Designing a minibinder against phage T7 Ocr

The surface to be covered on Ocr, a DNA-mimicking protein of Escherichia phage T7, is made of several helical segments and a neighboring loop. The binder is a miniprotein of 94 residues.

Target sequence: MAMSNMTYNNVFDHAYEMLKENIRYDDIRDTDDLHDAIHMAADNAVPHYYADIFSVMASEGIDLEFEDSGLMPDTKDVIRILQARIYEQLTIDLWEDAEDLLNEYLEEVEEYEEDEE

Starting binder: MKIAEFDYETSSGISSHVEVYEEGDKLVVKYVEVDNKTGEIKEYTIILKGNRIEDLKNALSQSVELTALYLLIVRHNYAKGKLDDDVEVEKKVR

Modelled complex:
Amino acid sequence: MAMSNMTYNNVFDHAYEMLKENIRYDDIRDTDDLHDAIHMAADNAVPHYYADIFSVMASEGIDLEFEDSGLMPDTKDVIRILQARIYEQLTIDLWEDAEDLLNEYLEEVEEYEEDEE
Amino acid sequence: MKIAEFDYETSSGISSHVEVYEEGDKLVVKYVEVDNKTGEIKEYTIILKGNRIEDLKNALSQSVELTALYLLIVRHNYAKGKLDDDVEVEKKVR
């Protein structure tokens, strides 16, 4: 199953910018420290798009178990389903770019520190 | 008595203005959707009773985004014919 490319691209672009800022603000210099930055970037971005993601899934006819209950689902259950559908792919895609973002930052820092001598 | 008011916009270009009123033993949610591409305006009135009042109030206490999600779930279930004695939806297209 695929979510609309436009909606996913907006979520990814938002999370990508958050990751870029997290690397700089937290002064991350080691790939071992990227894990928390990536997950925080996703956590900061995805909630802004919950309604969009739900609308896309519903319009594509994806069978959501809570639709069949006859009762209004708990918001937590809906959020759990949305997270299961998007976070795994989002974090994988962010990892693909994360090393390049880190190297870009490290080159900026190295150049600046050499000039300050 | 109006207890909440907010705006919400989707990535698909739908802009919504939402107002929530408490009237006796029910909440009345009024919202206006504008499709920014076509200019079409849709108005909805959602009436919530019983436990659905607490559901909406909980969402409101957390965020605009969660409230928008909850209201979309309500509309979706209503459109699918999942009737709930505590939920009533009226749609007006202009």

The structures and all effects on binding below are a prediction model's estimates, presumably sensible but never measured. Each mutant is made from and compared with the baseline, the best design so far. At first this is the starting binder, which the model cannot place on Ocr with confidence. Replacements always refer to binder residues.

1. What does S11->Y/R52->V do, given that neither S11, in a loop, nor R52, in helix 1, has an assignable contact? Predicted binding is about unchanged, and the baseline stays. Adding an aromatic ring and trading a positive charge for a small hydrophobic group leaves the binder's placement uncertain.

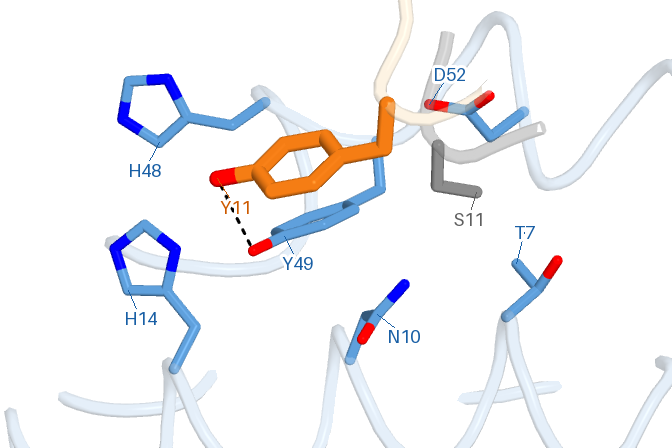
S11->Y, with the old side chain in gray, the new one in orange, and target residues including N10, H48 and D52 in blue. Throughout, dashed lines are the polar contacts of just the one model drawn; a bond that most other predictions lack is treated as absent in the text.

2. L72 and I73 are neighbors in binder helix 2, with no established partners. How does L72->M/I73->L fare? It is less likely to bind, by the model, and is dropped. Both side chains change shape while staying hydrophobic, but no reliable contacts explain the decline.

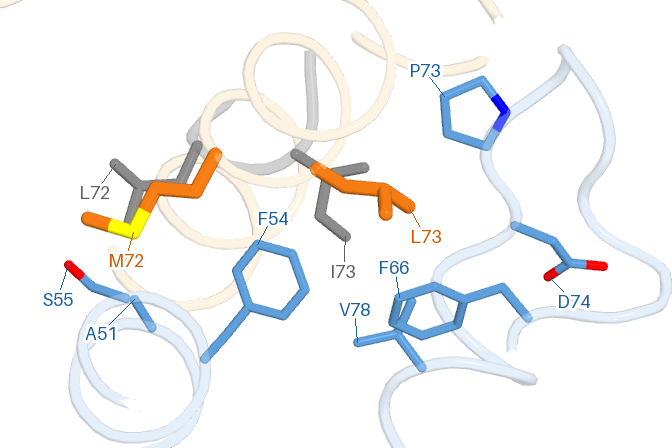
L72->M/I73->L with target residues including A51, F54, P73 and V78.

3. What follows from S11->K/K82->L, which adds a lysine at one loop position and removes one at another, both without known contacts? The pair is predicted to impair binding and is discarded. The complex remains too uncertain to supply a reason.

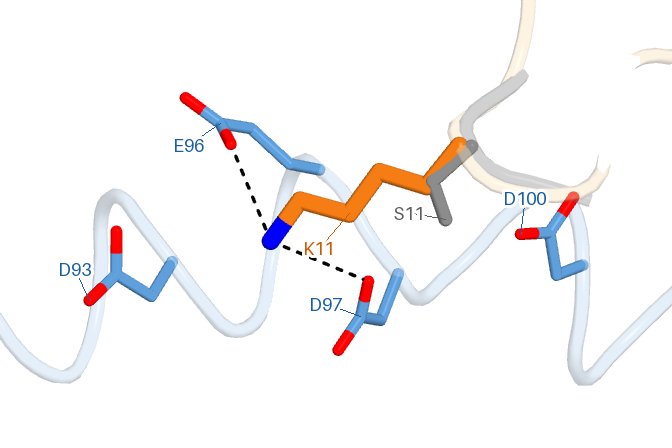
S11->K near target D93, E96, D97 and D100, with the old binder laid onto the new pose.

4. Binder Y8, in strand 1, also lacks a defined partner. Does Y8->F/K82->L, removing its hydroxyl along with the loop's charge, make a difference? By the model, this mutant is about as likely to bind as the baseline, which stands. It too has no settled position on Ocr.

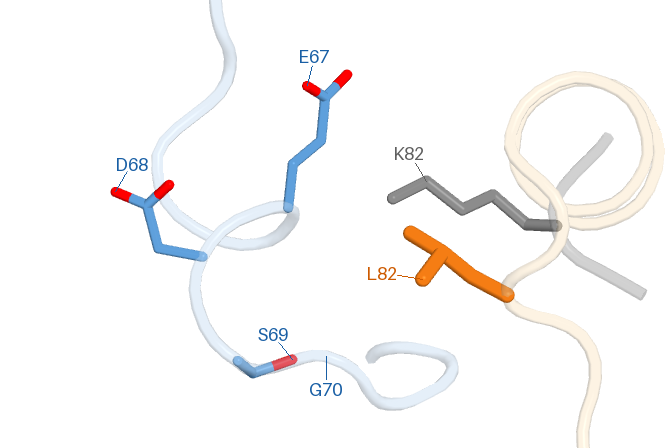
K82->L beside target E67, D68, S69 and G70.

5. R52->M/N77->L makes one polar residue hydrophobic in each of helices 1 and 2, neither with known contacts. What is the effect? Predicted binding hardly moves, and neither replacement is kept. This extra hydrophobic surface is apparently not enough to define an interface.

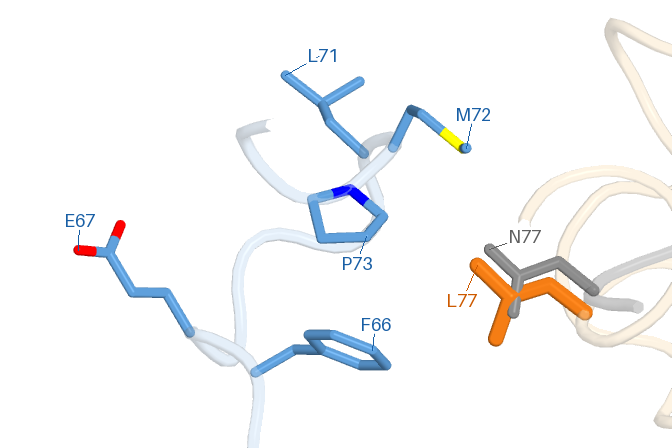
N77->L with target F66, E67, L71, M72 and P73.

6. What about E65->Q/N77->M, which neutralizes an acid and swaps an amide for a flexible thioether at two helix 2 positions without assigned partners? The model makes binding less likely, so the baseline holds. Docking is still unreliable, and the cause is unclear.

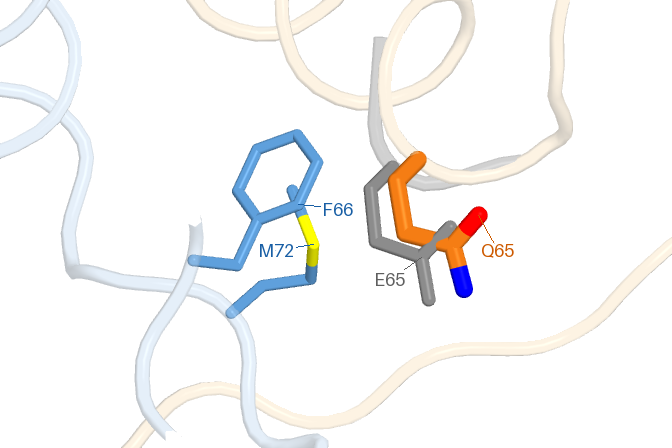
E65->Q near target F66 and M72, with the old binder laid onto the new pose.

7. Y8->N/S11->T exchanges the strand 1 ring for a small amide and adds a methyl group in the loop, again with no known contacts to go on. How does it compare? It is predicted neither to improve nor to impair binding appreciably, and is set aside. No dependable binding mode emerges.

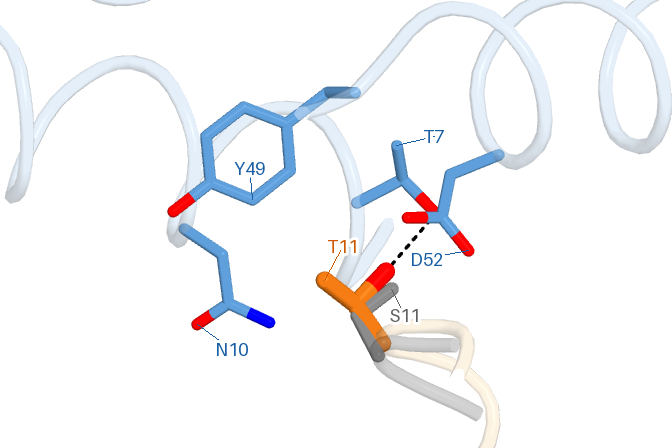
S11->T with target T7, N10, Y49 and D52.

8. What comes of H76->Y/N77->Y, which puts tyrosines at two adjacent helix 2 positions with no established partners? This mutant is far more likely to bind, by the model, and becomes the baseline. The binder now has a defined placement: its Y76 lies against target F54, A58 and L64, and its Y77 against target M72 and P73. The broad rings probably cover hydrophobic surface spanning the target's helix and loop. Since they arrive together, neither can take the credit alone.

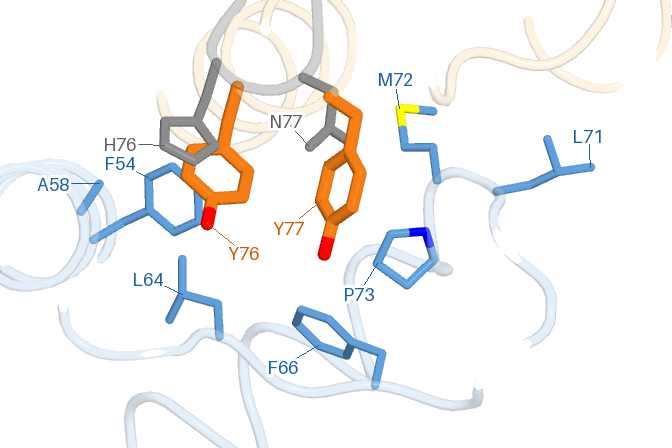
H76->Y/N77->Y with target residues including F54, A58, L64, M72 and P73.

9. Binder Y77 rests on target M72 and P73, while binder K82 touches target G70 and L71 and shares a backbone-to-backbone hydrogen bond with M72. What does Y77->D/K82->L do? It is predicted to impair binding greatly and is rejected. The model can no longer place the binder reliably. A short, charged aspartate plausibly suits this nonpolar patch poorly, though losing the lysine may also matter.

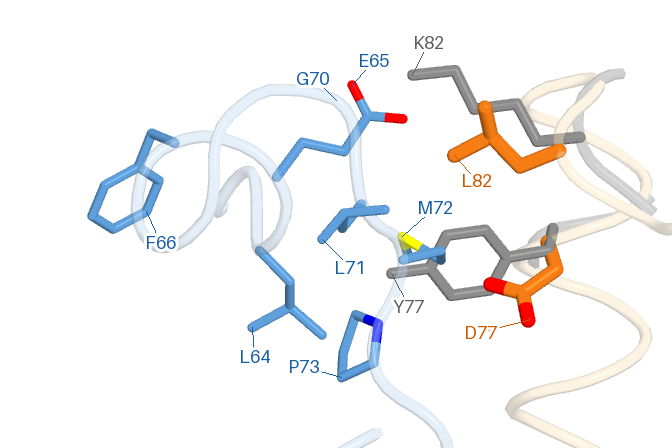
Y77->D/K82->L with target residues including G70, L71, M72 and P73.

10. Binder L69, in helix 2, sits among target Y50, A51, F54, I79 and L82, and binder K82 lies along the target loop. How does L69->Y/K82->Q turn out? Binding is far less likely, by the model, and the baseline is retained. The defined placement disappears. Tyrosine may be too bulky for a hollow that fits leucine, but its effect cannot be separated from the glutamine's.

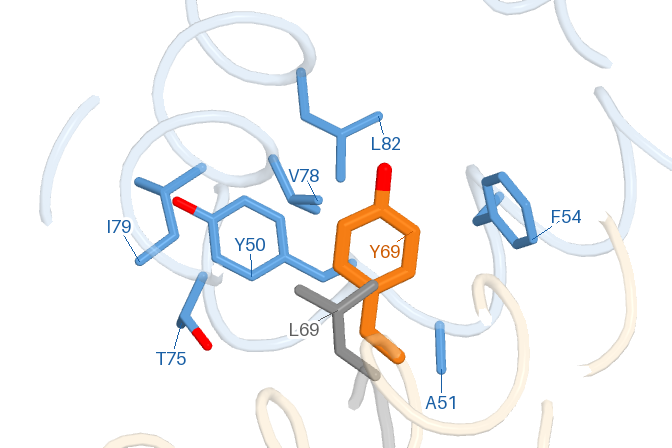
L69->Y among target residues including Y50, F54, I79 and L82.

11. Binder L72 contacts target A51 and F54, and binder K82 still meets target G70, L71 and M72. What should L72->Q/K82->E bring? The prediction is that it strongly impairs binding, so it is not carried forward. No trustworthy contacts remain. Reversing a charge near target E67 could cause repulsion, and a polar amide may sit poorly against the ring of target F54.

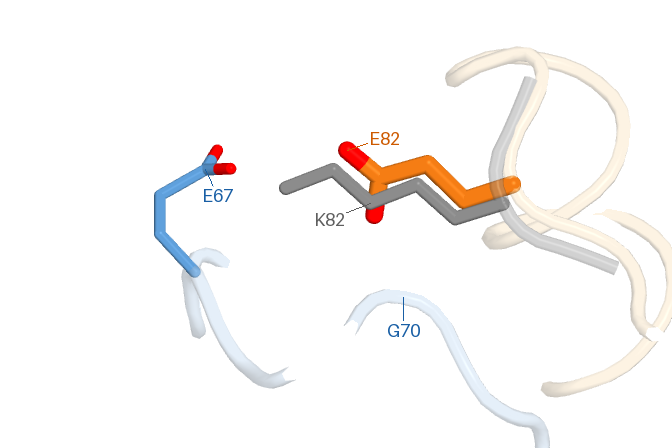
K82->E near target E67 and G70, with the old binder laid onto the new pose.

12. What happens with L72->V/Y77->Q, which shortens the leucine on target A51 and F54 and removes the ring on target M72 and P73? The mutant is much less likely to bind, by the model, and is dropped. Binder V72 reaches only F54, while Q77 keeps both partners and hydrogen-bonds to the backbone of target L71. Elsewhere, binder Y8 gains a hydrogen bond to the backbone of target H48, and binder T10 and S11 gain contacts with target D52 and N10, respectively. However, binder R52 and K82 lose their hydrogen bonds to the backbone of target M72. A looser hold on that loop seems to outweigh the gains.

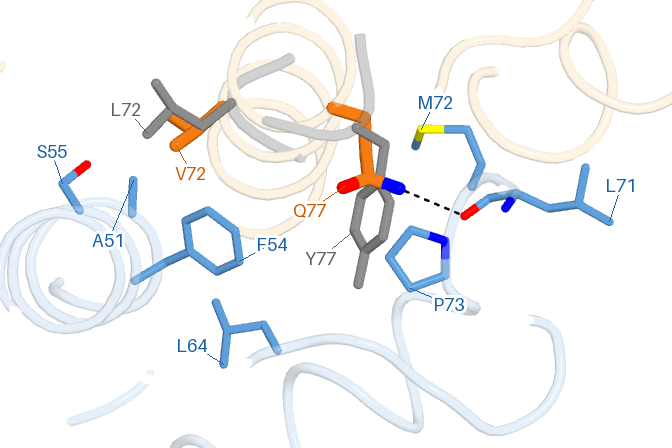
L72->V/Y77->Q with target residues including A51, F54, L71, M72 and P73.

13. In helix 2, binder E65 leans on target H48, and binder L72 on target A51 and F54. What is the result of E65->Y/L72->G? Predicted binding is about the same, and the baseline stays. Binder Y65 still meets H48, G72 only grazes F54, and L69 gains a contact with target T75. Unless the new tyrosine compensates, the leucine at 72 appears dispensable. That casts suspicion on K82->E and Y77->Q in mutants 11 and 12, although glutamine or valine at 72 could carry penalties of their own.

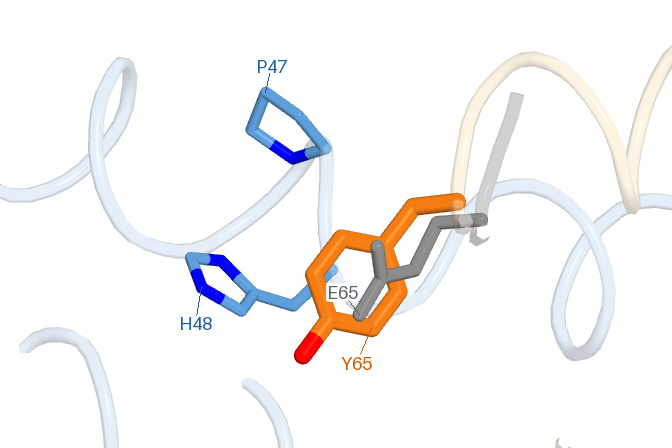
E65->Y beside target P47 and H48.

14. Binder T10, in strand 1, only brushes target D52, and binder R75, in helix 2, has no lasting contact. How does T10->L/R75->K perform? It is predicted to improve binding, and both replacements enter the baseline. Binder L10 settles against target A51 and D52, and binder S11 gains a hydrogen bond to D52. K75 still has no steady partner, so the leucine's longer reach is the likelier explanation, though no mutant isolates it.

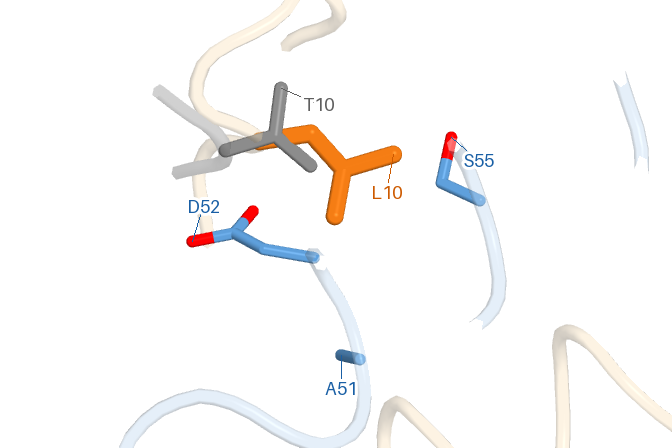
T10->L with target A51, D52 and S55.

15. Neither binder V18, in strand 2, nor S61, in helix 1, touches Ocr consistently. What does V18->I/S61->D change? By the model, it is slightly more likely to bind and becomes the baseline. Neither new side chain makes a steady target contact, and binder L83 loses one with target M72, so the contacts do not explain the small gain.

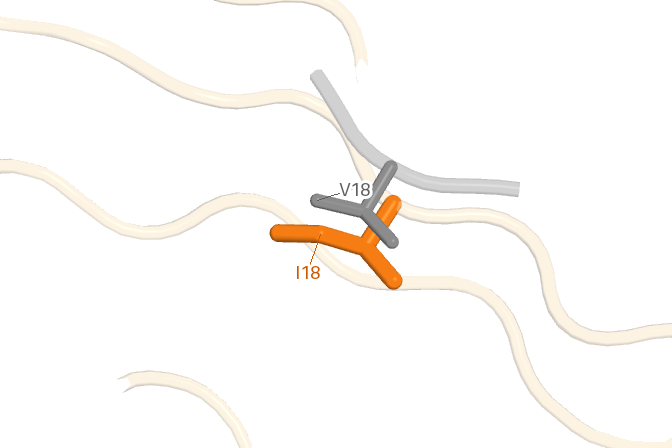
V18->I, with no target residue close enough to be drawn.

The best design is mutant 15, carrying T10->L/V18->I/S61->D/R75->K/H76->Y/N77->Y. It is far more likely to bind than the start, by the model, and its predicted interface is moderately confident.

Final binder: MKIAEFDYELSSGISSHIEVYEEGDKLVVKYVEVDNKTGEIKEYTIILKGNRIEDLKNALDQSVELTALYLLIVKYYYAKGKLDDDVEVEKKVR

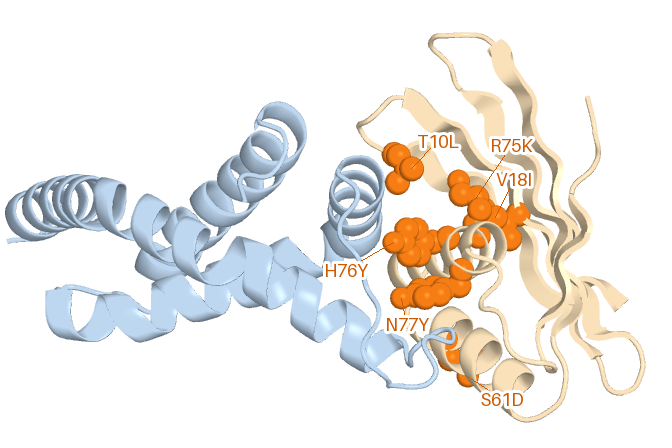
The final complex, with Ocr in pale blue, the binder in pale orange, and side chains that differ from the start as orange spheres.

Against this surface, the predictions favor a helix with a hydrophobic face and large aromatic side chains at 76 and 77. Binder Y76 covers target F54, A58 and L64, while Y77 lies on target L71, M72 and P73 and hydrogen-bonds to the backbone of L64. The aliphatic binder residues L69 and I73 together fill the area around target F54, T75, V78, I79 and L82.

At one edge, the favored design surrounds target M72 with binder Y70 and V74 and holds its backbone through binder R52 and the backbone of K82. At the other, it uses a leucine at binder position 10 against target A51, D52 and S55, and a small polar S11 to hydrogen-bond with target N10 and D52. Binder positions 65 and 72 appear to allow some variation.

The predictions argue against aspartate or glutamine in place of binder Y77, a bulky ring at 69, and giving up K82, although each warning rests on paired replacements. They also disfavor gaining scattered contacts at the cost of the hydrogen bonds to target M72.